# A nanobody against a Sphingomonas DUF1579 domain-containing protein

Target sequence: MIRPTLRLALLPAALALAAAAHPPEIEQQLAFLAGDWTMAGKESQYRDNCTWFDDRSFIVCDTTDGRPGGHHSVAVLGWSKADGHFTYQQYDNSGRSRTERCYPNDRKGITCLGSLKTDEGFVETRSHIWPTPTGLGISQDRATNGGAFKEVGRVDYIRRR

Starting nanobody, numbered sequentially along the chain: EVQLVESGGGLVQAGGSLRLSCAASGFLFDYTLSTWYRQAPGKEREWVAAINIGGETYYADSVKGRFTISRDNSKNTVYLQMNSLKPEDTAVYYCNVDENPYGPFEVEYWGQGTQVTVSS

Predicted structure:
Amino acid sequence: MIRPTLRLALLPAALALAAAAHPPEIEQQLAFLAGDWTMAGKESQYRDNCTWFDDRSFIVCDTTDGRPGGHHSVAVLGWSKADGHFTYQQYDNSGRSRTERCYPNDRKGITCLGSLKTDEGFVETRSHIWPTPTGLGISQDRATNGGAFKEVGRVDYIRRR
Amino acid sequence: EVQLVESGGGLVQAGGSLRLSCAASGFLFDYTLSTWYRQAPGKEREWVAAINIGGETYYADSVKGRFTISRDNSKNTVYLQMNSLKPEDTAVYYCNVDENPYGPFEVEYWGQGTQVTVSS
Repeated sequence: MIRPTLRLALLPAALALAAAAHPPEIEQQLAFLAGDWTMAGKESQYRDNCTWFDDRSFIVCDTTDGRPGGHHSVAVLGWSKADGHFTYQQYDNSGRSRTERCYPNDRKGITCLGSLKTDEGFVETRSHIWPTPTGLGISQDRATNGGAFKEVGRVDYIRRR
Repeated sequence: EVQLVESGGGLVQAGGSLRLSCAASGFLFDYTLSTWYRQAPGKEREWVAAINIGGETYYADSVKGRFTISRDNSKNTVYLQMNSLKPEDTAVYYCNVDENPYGPFEVEYWGQGTQVTVSS
């Protein structure tokens, strides 16, 4: 009768390991988003305050356009273990919500993929967010009804004072 | 792509009425904040009225009770009904539309403006 009780030689250090809160890769790939941002050219009007939540499990952004009737939303960007990618989820002050899939891009940022139904068909979107020397670059491409993607614009975030 | 065409300006006597129109073309019109601004000679551009995605309306104190903003989504058009006009309402009126379907990204459009002149 042999009881190899040994293999129980606990590896306390190994058990208290790297997976404690979440993979370090998530923090590294999302960290550039954390900040209290405004939009260049709209500093008195626009704010996007992005902070870590729940032991750095995900980023929560509180977005405000301060004009009367302006946009206000909360968005959550985090890693989906089940899907193997990041997700972006948003709810706004007009009762709208949306979910997009997001992937690292070649500018050390994230690109999120979405779609919209329209009266004339559908529009696919790619929203790119990446770090710049002065803050964040944000751009979107759109493809209508399966056509070619075309960039529709770009905005720049800078840190609020 | 959204294009804005303003109309309805002109010369009117004090106490009269005008209706401004801002016709927009674009597939995301229901995802917009639509705003009227005005600029009198020698003054800064002034916010006048807004209608948000949900159809809620907002007015500057100087026009509240006299102006009504409205929207017809089937025609992609925003209106500003201006009643009881005063010489102080004389300005170029501008339509502004923000297409913001996705939070951090915003596409803003401006019309070229329409002149409103109120004679005493």

All structures and effects described here were computed, and none was measured.

## CDR1 and CDR2 beside the target loop at G69

The first variant, L33P in CDR1, was a poorer predicted binder than the starting design. The leucine had rested against target G69, which proline only grazed. Glycine exposes the backbone to close packing, and proline's short ring probably lacked the reach to use it.

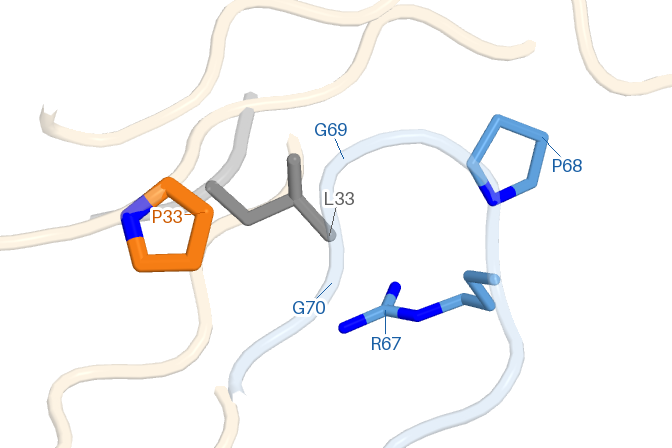
L33P near target R67, P68, G69 and G70, with the old side chain in gray, the new one in orange and target residues in blue. Here and below, any dashes link polar atoms that lie close in one sampled model; the text goes by what most predictions agree on, which may be fewer bonds.

With N52F in CDR2, predicted affinity fell sharply. The small, polar asparagine had also lain against target G69. The phenylalanine variant could not be placed reliably, so crowding by the ring is only a possible explanation. The starting design remained the current lead.

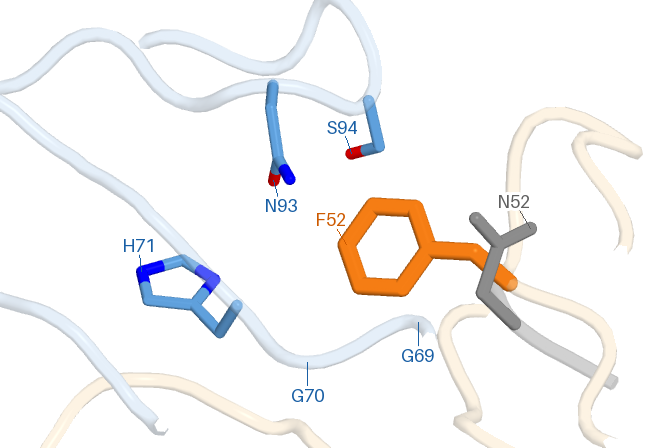
N52F near target G69, G70, H71, N93 and S94.

## CDR3 and the target strands

The CDR3 swap E106H made the modelled interaction stronger. Glutamate had formed salt bridges with target K42 and R67, but also sat near the like charge of target D65. Histidine instead settled against target M39 and Y46, and new hydrogen bonds joined binder Y37, D98 and the G103 backbone to target R67, Y46 and Q90, respectively. Better packing and relief of repulsion apparently outweighed the lost salt bridges. This variant became the current lead.

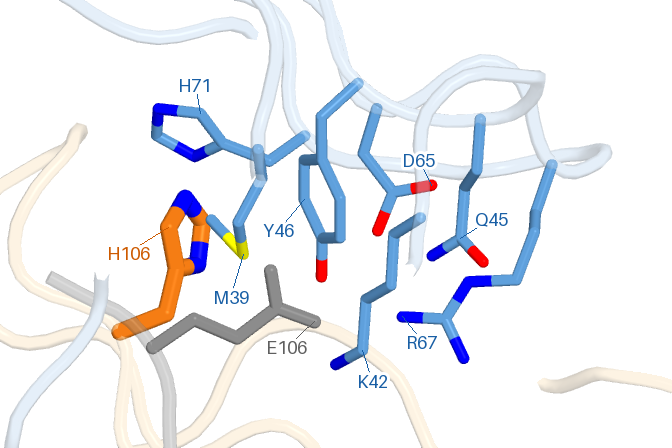
E106H near target M39, K42, Y46, D65 and R67.

F29I+F105S, in CDR1 and CDR3, was much less likely to bind, by the model. Binder F29 had touched target L116, T118 and R142, whereas isoleucine found no lasting contact. Binder F105 had leaned on target I138, and serine merely brushed that area. Both swaps removed an aromatic ring, and their effects could not be separated.

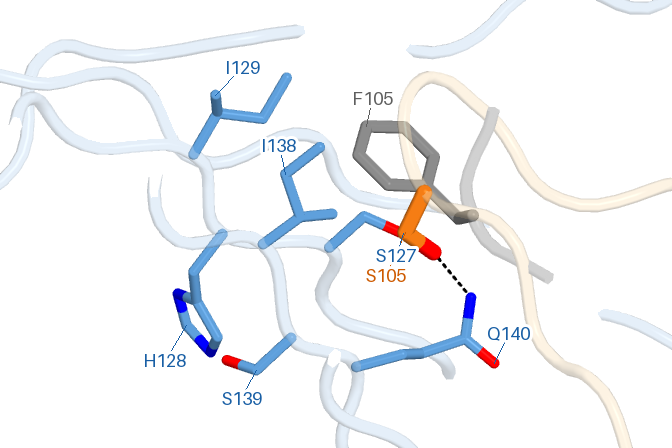
F105S near target S127, I138, S139 and Q140.

Predicted affinity was essentially unchanged by P101Q in CDR3. Proline's backbone hydrogen bond to target R98 gave way to glutamine contact with target Q140, and binder D98 lost its bond to target Y46. The gains and losses may have cancelled, and the swap was not kept.

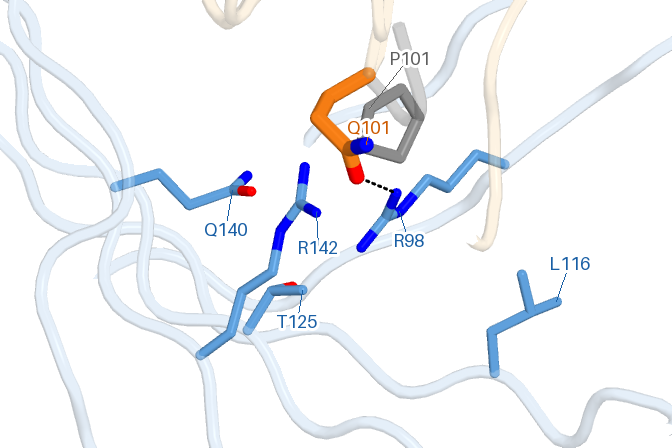
P101Q near target R98, L116, Q140 and R142.

The CDR3 pair Y102L+E108L was expected to be a weaker binder than the current lead. Position 102 traded contact with target E100 for a backbone hydrogen bond to target Y88. Position 108 gave up salt bridges with target K42 and R67 to touch target M39, and binder D98 also lost its salt bridge to R67. Leaving these positive charges with fewer partners may have been costly, although neither swap was tested alone.

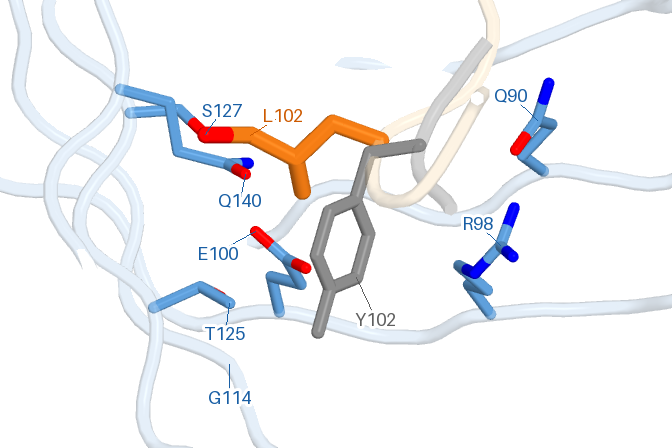
Y102L near target Q90, R98, E100 and S127.

## CDR1 and CDR2 around target R67

For L33E+A50I, in CDR1 and CDR2, the modelled interaction got weaker. Glutamate replaced leucine's packing against target R67 and G69 with a salt bridge to R67. Isoleucine also reached R67, where alanine had only skimmed target P68. The nanobody shifted, losing the hydrogen bonds from its Y37 and N96 to target R67 and from its D98 to target Y46. Together, the new contacts seem to have displaced a more useful network.

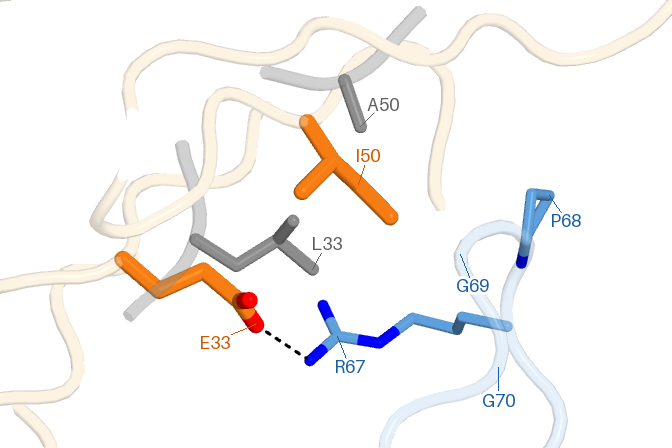
L33E+A50I near target R67, P68, G69 and G70.

## Along the CDR3 loop

Predicted affinity rose with P101L. Leucine preserved the backbone hydrogen bond to target R98 and added contact with target L116 and R142. Arginine has a hydrocarbon stem as well as a charged tip, so this patch plausibly suited leucine better than compact proline or polar glutamine. The swap joined E106H in the current lead.

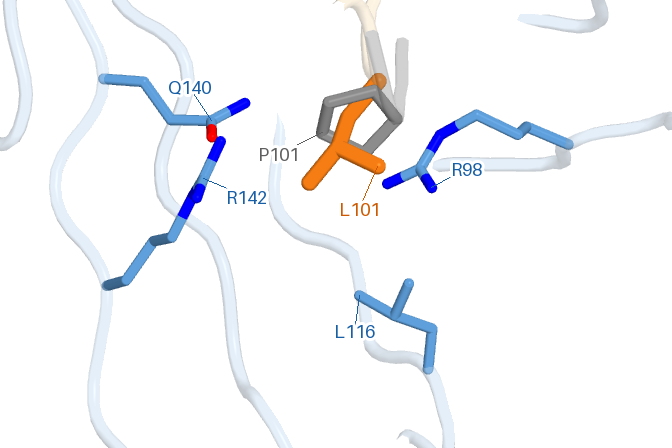
P101L near target R98, L116, Q140 and R142.

E99Y+F105L gave a far poorer predicted binder. Binder E99 had formed a salt bridge with target R142, while tyrosine held no stable contact. At position 105, leucine still met target I138, S139 and Q140 but lost phenylalanine's reach to target V152, G153 and R154.

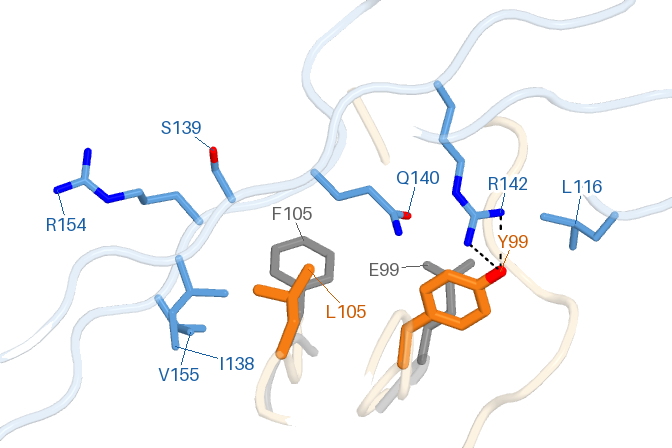
E99Y+F105L near target I138, Q140, R142 and R154.

F105L alone also lowered predicted affinity, though less severely. The same contacts with target V152 to R154 disappeared, suggesting that a broad ring was needed to span these strands. The larger drop for the pair implied that E99Y carried its own cost, probably the missing salt bridge.

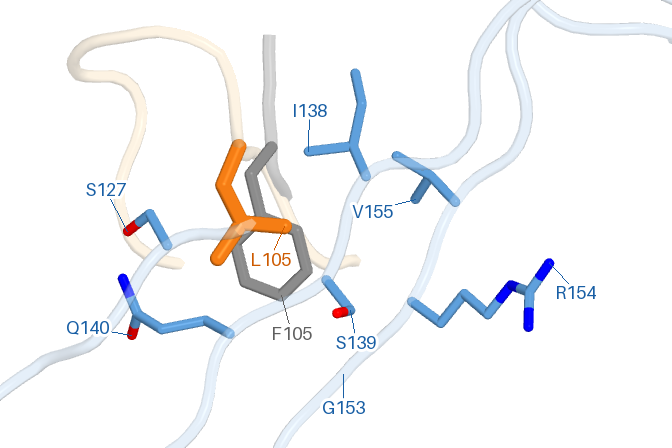
F105L near target I138, S139, Q140, G153 and R154.

The N96H variant, at the base of CDR3, was less likely to bind, by the model. Asparagine had hydrogen-bonded to target R67, which histidine scarcely touched. Hydrogen bonds from binder D98 to target Y46 and from the binder L101 backbone to target R98 also vanished, so the bulkier ring may have disturbed the loop.

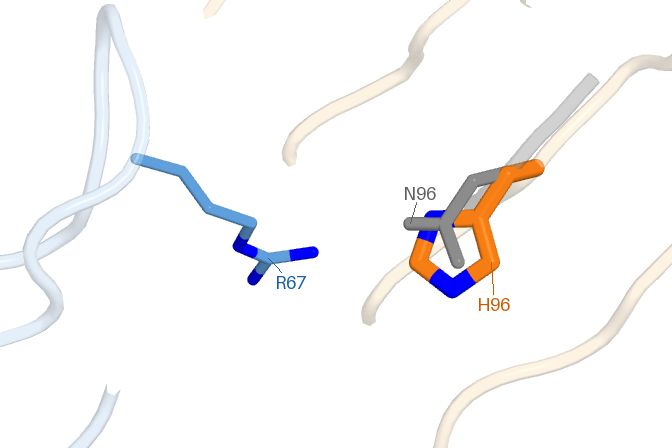
N96H beside target R67.

## Contacts across the three CDRs

I53D in CDR2 left the modelled interaction about as strong as before. Aspartate hydrogen-bonded to target S94, which isoleucine had simply rested against, while binder L101 lost its backbone bond to target R98. Either kind of side chain appeared acceptable here, and the current lead kept isoleucine.

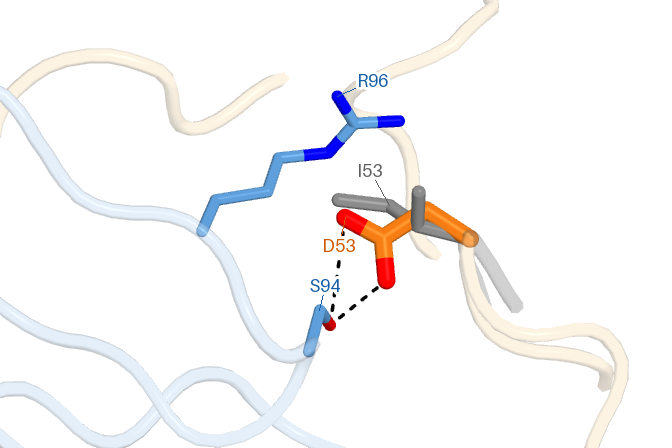
I53D near target S94 and R96.

F29Y+Y102F, in CDR1 and CDR3, was expected to be a stronger binder. In the current lead, F29 had no persistent contact, whereas tyrosine lay against target T118 and V123 and hydrogen-bonded to target T144. At position 102, phenylalanine kept target Y88 and S127 as neighbours but exchanged E100 for the less polar C112 and I138. Binder D30 also gained a salt bridge to target R96. One hydroxyl was thus added where it found a partner and another removed near nonpolar residues. Either could explain the gain, and both swaps were carried forward.

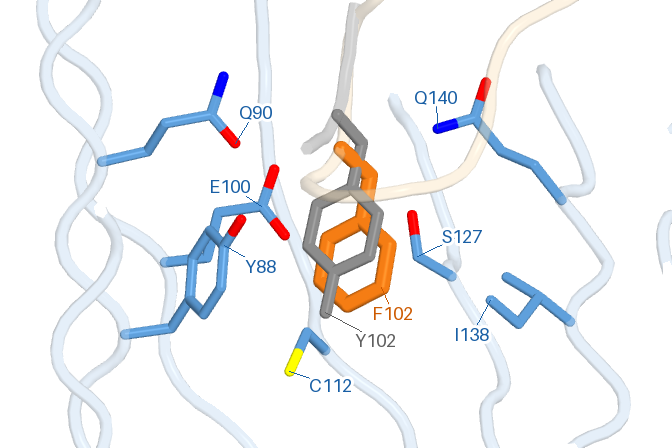
Y102F near target Y88, E100, C112, S127 and I138.

## The site beside target Y46

Predicted affinity fell steeply with H106S in CDR3. Histidine had nestled against target Y46 and H71, and serine was probably too small to maintain contact. Binder E108 also lost its hold on target Y46.

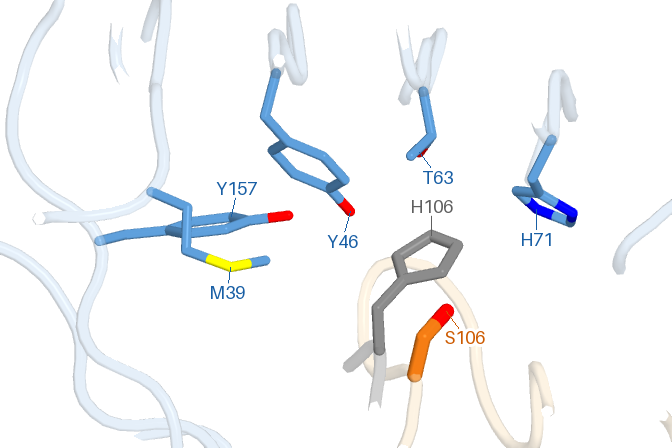
H106S near target M39, Y46, H71 and Y157.

H106R likewise produced a poorer predicted binder, by a smaller margin. Arginine touched target M39 and Y46 and hydrogen-bonded to target Y157, but no longer met target H71. Binder F105 also lost contact with target R154 and V155. A compact ring seemed to fit here better than a tiny side chain or a long, charged one, and histidine stayed.

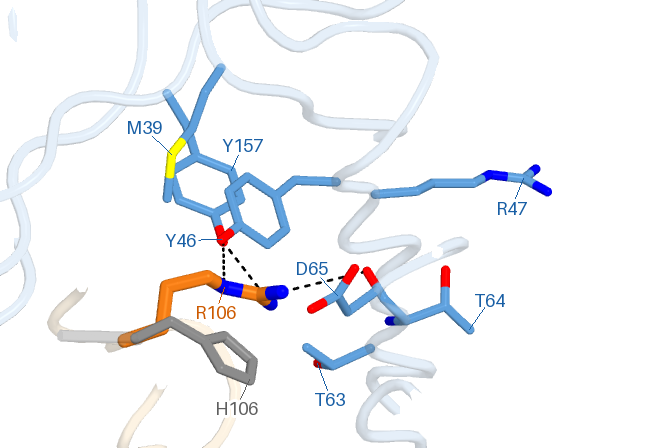
H106R near target M39, Y46, D65 and Y157.

## What the target asks of a binder

The best design combined F29Y, P101L, Y102F and E106H. It was a far better predicted binder than the starting nanobody, with a confidently modelled interface.

Final sequence: EVQLVESGGGLVQAGGSLRLSCAASGFLYDYTLSTWYRQAPGKEREWVAAINIGGETYYADSVKGRFTISRDNSKNTVYLQMNSLKPEDTAVYYCNVDENLFGPFHVEYWGQGTQVTVSS

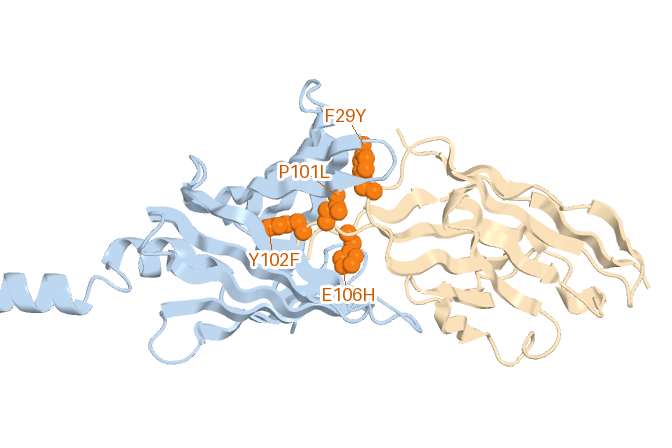
The final complex, with the target in pale blue, the binder in pale orange and side chains that differ from the start as orange spheres.

The predictions favor a CDR3 that lays substantial side chains across the target's strands: leucine at 101 against target R98 and R142, phenylalanine at 105 spanning target I138 to Q140 and V152 to V155, and histidine at 106 against target Y46 and H71. They also favor binder Y29, reaching target T144, together with binder F102 beside target C112 and I138, although these were supported only as a pair.

Around this packing, the model favors polar partners for the target's positive charges: binder N96 for R67 and, on evidence from paired swaps, binder E99 for R142 and E108 for K42 and R67. Binder L33 and N52 are best retained near target G69, while position 53 tolerated aspartate. The changes to avoid are shrinking 105 or 106, placing glutamate or arginine at 106, proline at 33, or a ring at 52 or 96. A salt bridge was no guarantee of higher predicted affinity when it came beside a like charge or at the expense of established contacts.